Designing a minibinder for a DPANN 8-oxo-dGTP diphosphatase

A surface of mixed charges is awkward to bind: each polar group gives up water when it is covered, and needs a well-placed partner in return. The site on this target, an 8-oxo-dGTP diphosphatase from the DPANN group of archaea, is such a surface, with acidic, basic and hydrophobic side chains interspersed along strands and loops. Nothing here is measured in a lab; every structure and every effect is a computed prediction.

Target sequence: MEVKDKKLHYIAITGKIFRHDGRVLIVKRSPNEKNYPNRWILPGGKLTADDYINLKPNSDGLWYNVIEKALRREIKEETNIDIDNIEYLIDMAFIRSDGIPTLIIACTCRLISGEIRLCRELIDYVWVNLEEAKDFDLIEGVYEELELAFSRLKHDPDKNR

Starting binder sequence: SEEQERRKREAFENAKKMKVELKKLREAIAELEKAGETDLRQLKRLAIDAKQLIEYFEKTLADPEKASQITEEMVRFLADLIDAVVKRIKEAQQ

The binder has 94 residues and meets the target with helices 2 and 4. Each round mutates the best design so far, called the reference, and is compared with it. Mutations always belong to the binder, and target residues are labelled as such.

1. The mutations are R41->W, D49->E and D80->N. On helix 2, R41 hydrogen-bonds to the backbone of target I123, while D49 forms a salt bridge with target R19 and a hydrogen bond with target Y125. On helix 4, D80 grazes target S113. Probably, the trio leaves the binder binding much less tightly, and the reference stays. No reliable binding pose emerges. Glutamate's extra carbon may misplace the charge at 49, though any of the three could be responsible.

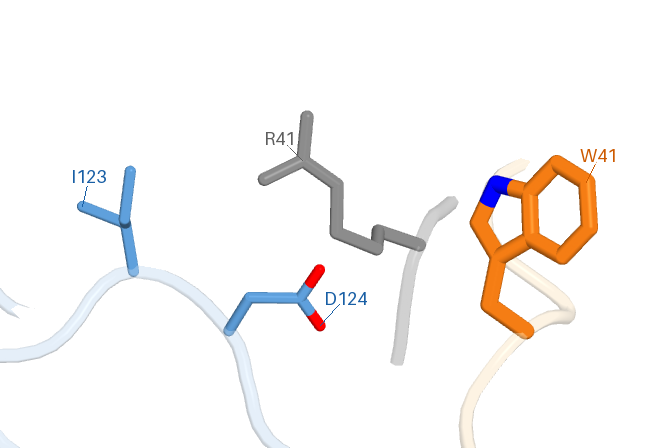
R41->W overlaid on the earlier pose near target I123 and D124, with the old side chain gray, the new one orange and target residues blue. Throughout, dashed lines are the polar contacts of just the one model drawn; some don't hold up in repeat predictions, and the text doesn't count them.

2. Next come R45->Q, Q52->N and A84->L. On helix 2, R45 pairs with target D124 and bonds to the backbone of target Y125, while Q52 bonds to target R19 and rests against target R23. A84, on helix 4, touches target E115. The prediction is that these mutations make the binder bind far worse, so they are dropped. The complex cannot be modelled with confidence, perhaps because two shortened side chains fall short of their partners.

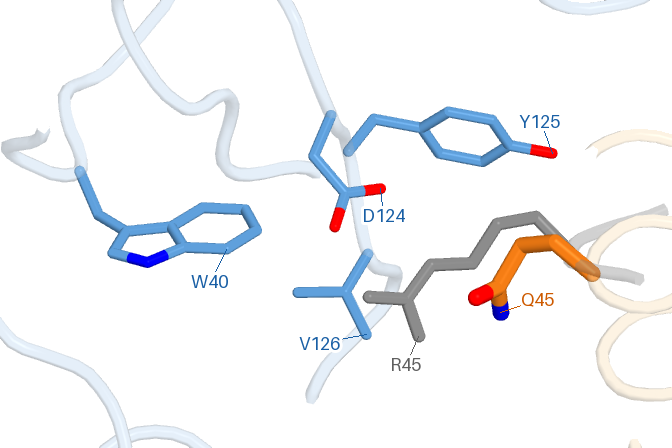
R45->Q overlaid on the earlier pose, with target W40, D124, Y125 and V126.

3. This round combines L46->S, D80->S and K90->E. L46, on helix 2, brushes target Y125; on helix 4, D80 grazes target S113 and K90 has no lasting contact. The variant is expected to gain a great deal of affinity and becomes the reference. S46 now hydrogen-bonds to target E115, S80 skims target S113 and G114, and binder E73 and M74 settle against target H20. Trading a marginal hydrophobic contact for a hydrogen bond plausibly helps, but no mutation is tested alone.

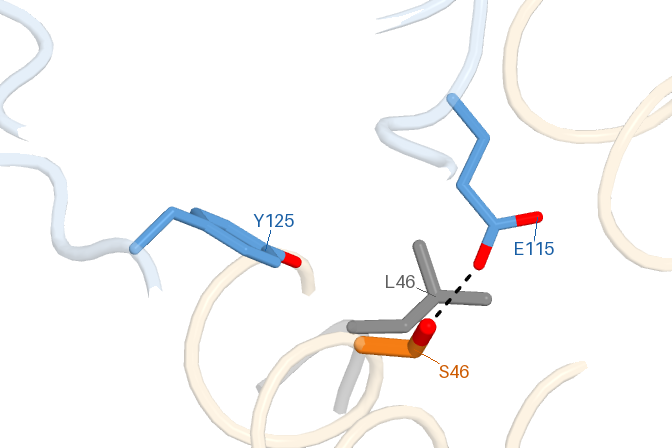
L46->S with target E115 and Y125.

4. A50->L, Y56->F and D63->N go in together. Y56, on helix 2, lies against target D21, whereas A50 on the same helix and D63 in a loop have no regular target partner. In all likelihood, the set leaves the binder holding on far more weakly, and it is discarded. With no dependable pose, the contacts cannot show why.

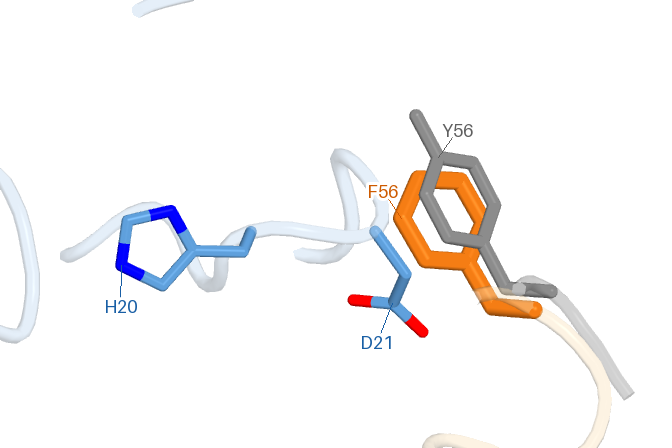
Y56->F overlaid on the earlier pose, with target H20 and D21.

5. Helix 2 receives Q42->I, Q52->M and L53->D. Q42 skims target I116, L118 and Y125, Q52 bonds to target R19, and L53 lies against target R19 and D21. As modelled, these mutations make binding much worse, and the reference stands. The binder's placement is uncertain. Methionine cannot replace glutamine's hydrogen bonding, and an aspartate at 53 may be repelled by target D21.

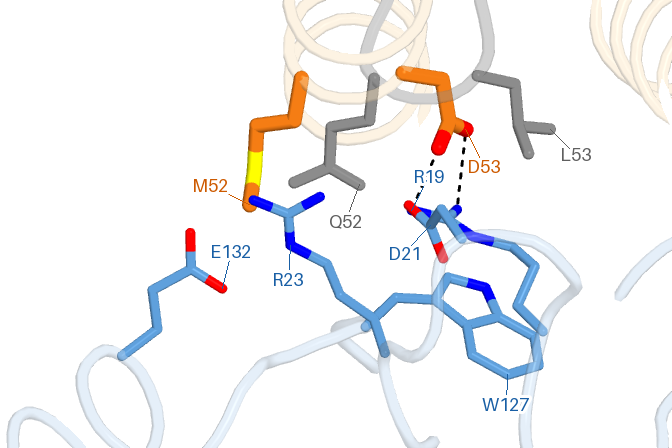
Q52->M and L53->D with target R19, D21, R23, W127 and E132.

6. M74->F changes one helix 4 residue, which rests on target H20. The variant is predicted to lose much of its affinity and is not kept. No trustworthy pose results, and here one mutation is responsible. A rigid ring may not fit where flexible methionine does.

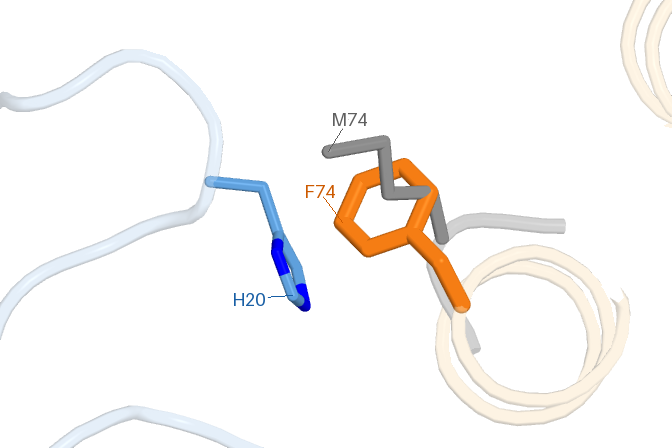
M74->F overlaid on the earlier pose, with target H20.

7. Y56->F returns alone, removing the hydroxyl from the ring that touches target D21. Probably, it leaves the binder binding less tightly, so tyrosine stays. F56 contacts target H20 and D21, but binder M74 loses its contact with target H20. The hydroxyl seems to suit this polar loop, although it makes no hydrogen bond to the target in the current reference.

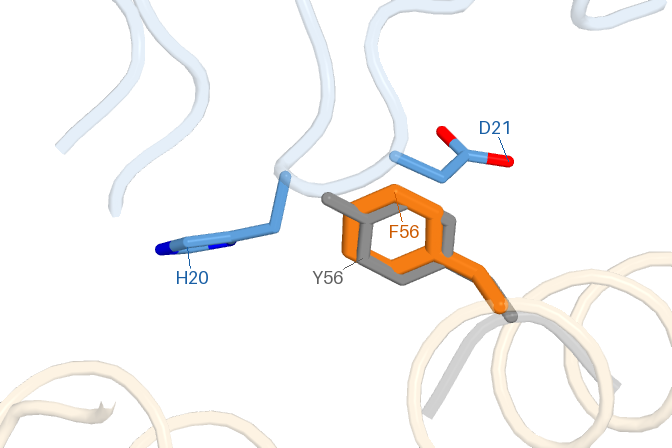
Y56->F with target H20 and D21.

8. The mutations are D49->T, Y56->V and S80->T. D49 links target R19 and Y125, Y56 touches target D21, and S80 skims target S113 and G114. By computation, they make the binder bind far worse, and none is retained. No convincing complex forms. Threonine cannot keep the salt bridge, and all three replacements branch at the beta carbon, which helices tend to disfavor.

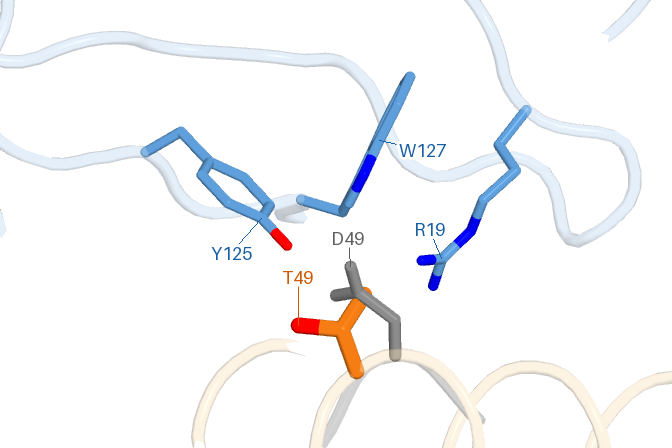
D49->T overlaid on the earlier pose, with target R19, Y125 and W127.

9. This round tries A11->V, M74->D and K87->E. M74 rests on target H20, while A11 on helix 1 and K87 on helix 4 make no sustained target contact. The variant is expected to gain affinity and becomes the reference. D74 forms a salt bridge with target R161, and E87 just reaches target R117. Binder Y56 and R88 gain hydrogen bonds to the backbones of target H20 and I116, respectively, while binder E73 eases away from target H20. Placing acids near arginines is a likely benefit, though the credit cannot be divided.

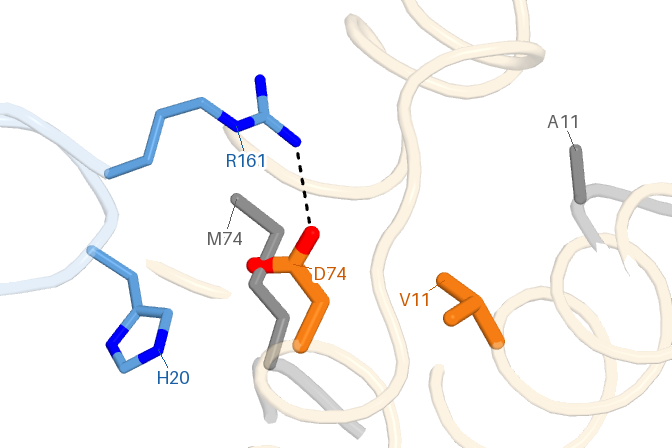
M74->D and A11->V, with target H20 and R161.

10. Next are Q52->W, Y56->N and E73->Y. Q52 bonds to target R19, Y56 bonds to target H20 and covers target D21, and E73 on helix 4 grazes target H20 and R161. These probably leave the binder binding much less tightly, and are set aside. The pose is unresolved. Tryptophan may crowd the target's arginines, and asparagine may lack the reach of tyrosine.

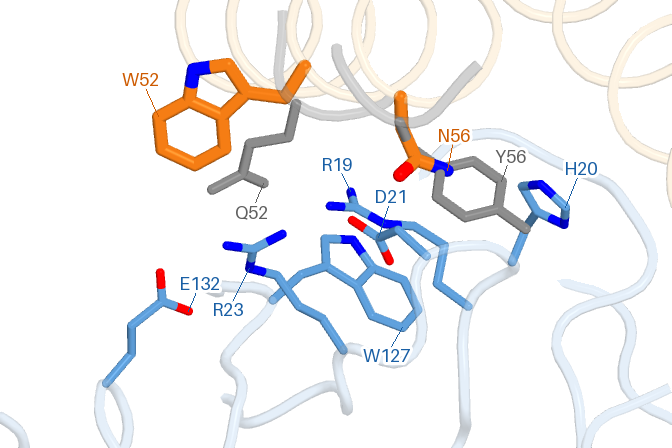
Q52->W and Y56->N with target R19, H20, D21, R23, W127 and E132.

11. F77->W enlarges a helix 4 ring that sits against target H20 and L111. The prediction is that it makes the binder bind worse, so phenylalanine remains. W77 touches target R19 and H20 but no longer lies against target L111. The larger ring apparently gives up a useful hydrophobic partner.

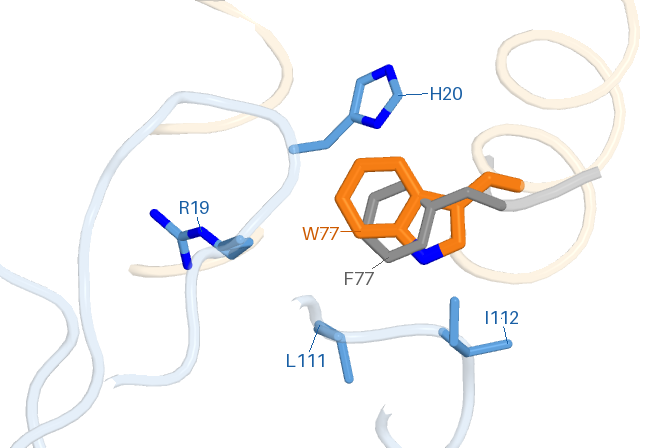
F77->W with target R19, H20, L111 and I112.

12. D49->I, L53->V and R88->K come together. D49 and L53 both meet target R19, and R88, on helix 4, pairs with target E115 and bonds to the backbone of target I116. The variant is predicted to suffer a large loss of affinity and is dropped. It has no credible pose. Isoleucine removes a charge, and lysine may not serve two partners as arginine's broad guanidinium group does.

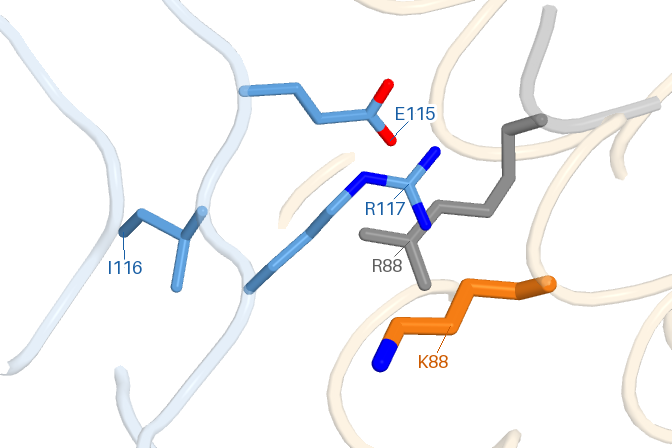
R88->K overlaid on the earlier pose, with target E115, I116 and R117.

13. The mutations are R45->Y, S46->Y and I70->E. R45 engages target D124 and Y125, S46 bonds to target E115, and the loop residue I70 brushes target R161. Most likely, they leave binding far weaker, and the reference holds. The binder cannot be placed reliably. A lost salt bridge and two bulky rings could outweigh any attraction between E70 and target R161.

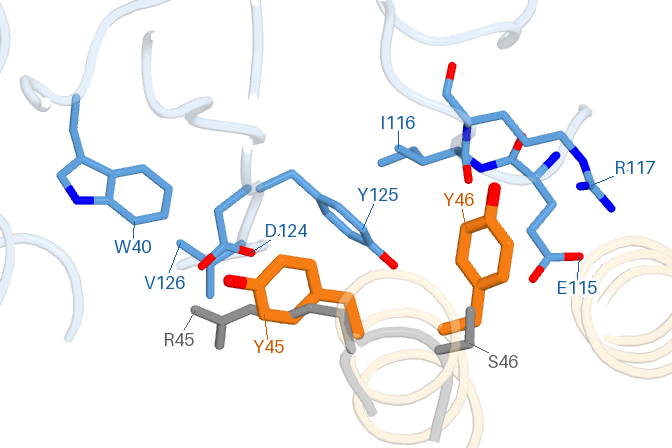
R45->Y and S46->Y overlaid on the earlier pose, with target residues including E115, D124 and Y125.

14. A50->L is tried alone, at a helix 2 position with no persistent target contact. As modelled, it makes the binder bind better, and the variant becomes the reference. L50 has no regular target partner either, and binder A84 loses its contact with target E115, so the contacts do not explain the gain. Leucine may improve the binder's internal packing. Round 4 contains this same mutation, showing how a combination can hide a useful change.

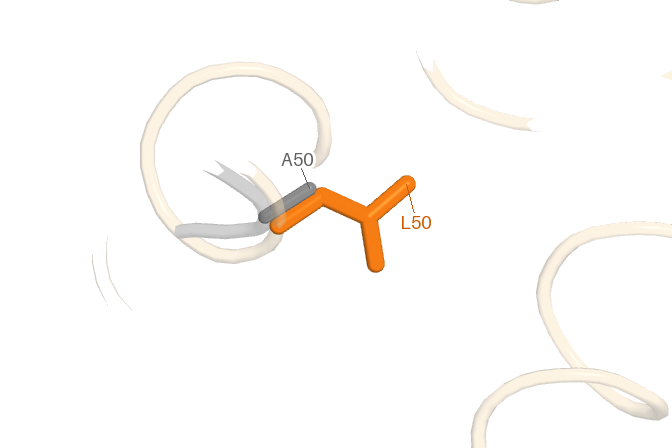
A50->L, with no target residue close enough to draw.

15. This round combines F57->P, E73->R and F77->L. F57 on helix 2 and F77 both lie against target H20, F77 also meets target L111, and E73 now grazes target L111 and I112. The variant is expected to lose a great deal of affinity and is rejected. No firm pose is found. Proline probably disrupts the helix, and target H20 loses two aromatic neighbors at once.

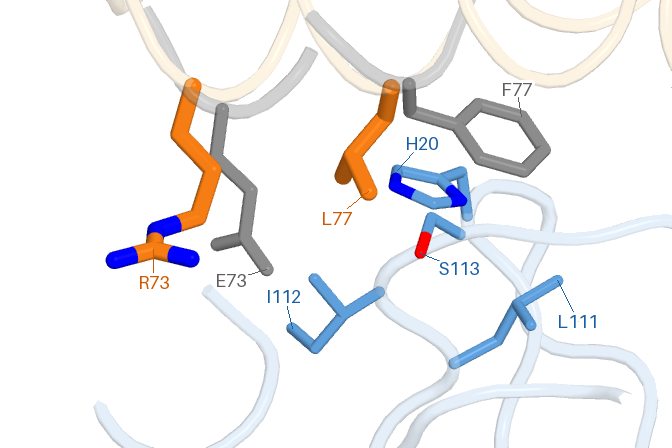
F77->L and E73->R overlaid on the earlier pose, with target H20, L111, I112 and S113.

16. D49->F, R88->A and E91->Y replace residues that pair with target R19, E115 and R117, respectively. Probably, they leave the binder binding far less tightly, and the reference is unchanged. The modelled complex is too uncertain to read. Removing three salt bridges is a plausible cause, since the new side chains cannot offset those target charges.

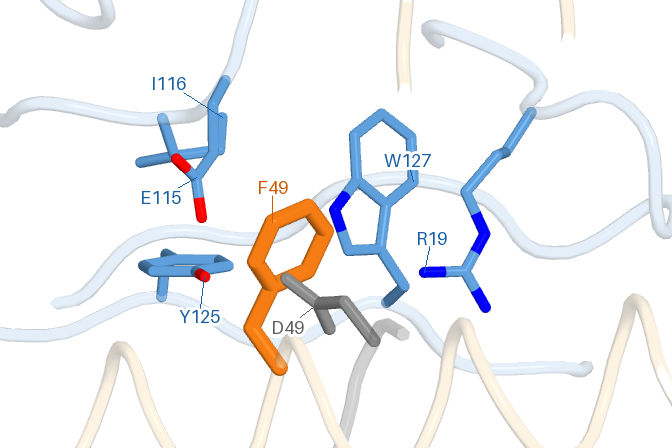
D49->F overlaid on the earlier pose, with target R19, E115, I116, Y125 and W127.

The best design comes from round 14 and is predicted to bind far better than the start. It carries A11->V, L46->S, A50->L, M74->D, D80->S, K87->E and K90->E.

Final binder sequence: SEEQERRKREVFENAKKMKVELKKLREAIAELEKAGETDLRQLKRSAIDLKQLIEYFEKTLADPEKASQITEEDVRFLASLIDAVVERIEEAQQ

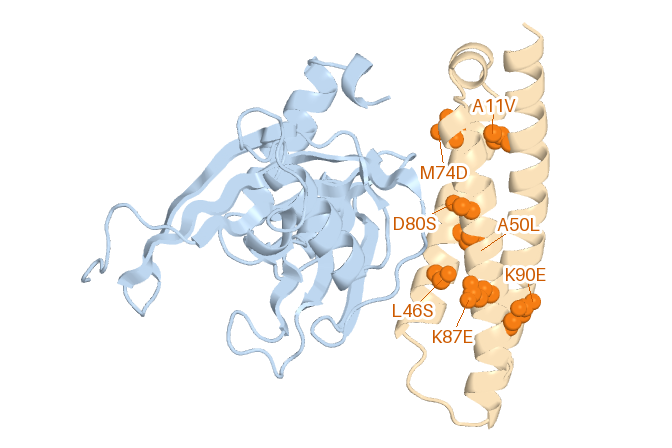
The final complex, with the target pale blue, the binder pale orange and side chains that differ from the start as orange spheres.

The predictions favor a binder that answers this target's charges individually. On helix 2, that means arginines at 41 and 45 for target D124, aspartate at 49 for target R19 and Y125, glutamine at 52 for target R19, and a small hydrogen-bond donor at 46 for target E115. On helix 4, it means arginine at 88 for target E115, and acids at 74 and 91 for target R161 and R117. Most of these preferences rest on contacts and grouped mutations.

Single mutations give firmer support to tyrosine at 56 and phenylalanine at 77, which join binder F57 around target H20, and to leucine at 50, away from direct contact. The predictions disfavor phenylalanine at 56 or 74, tryptophan at 77, and combinations that disturb the salt bridges or replace the glutamine at 52.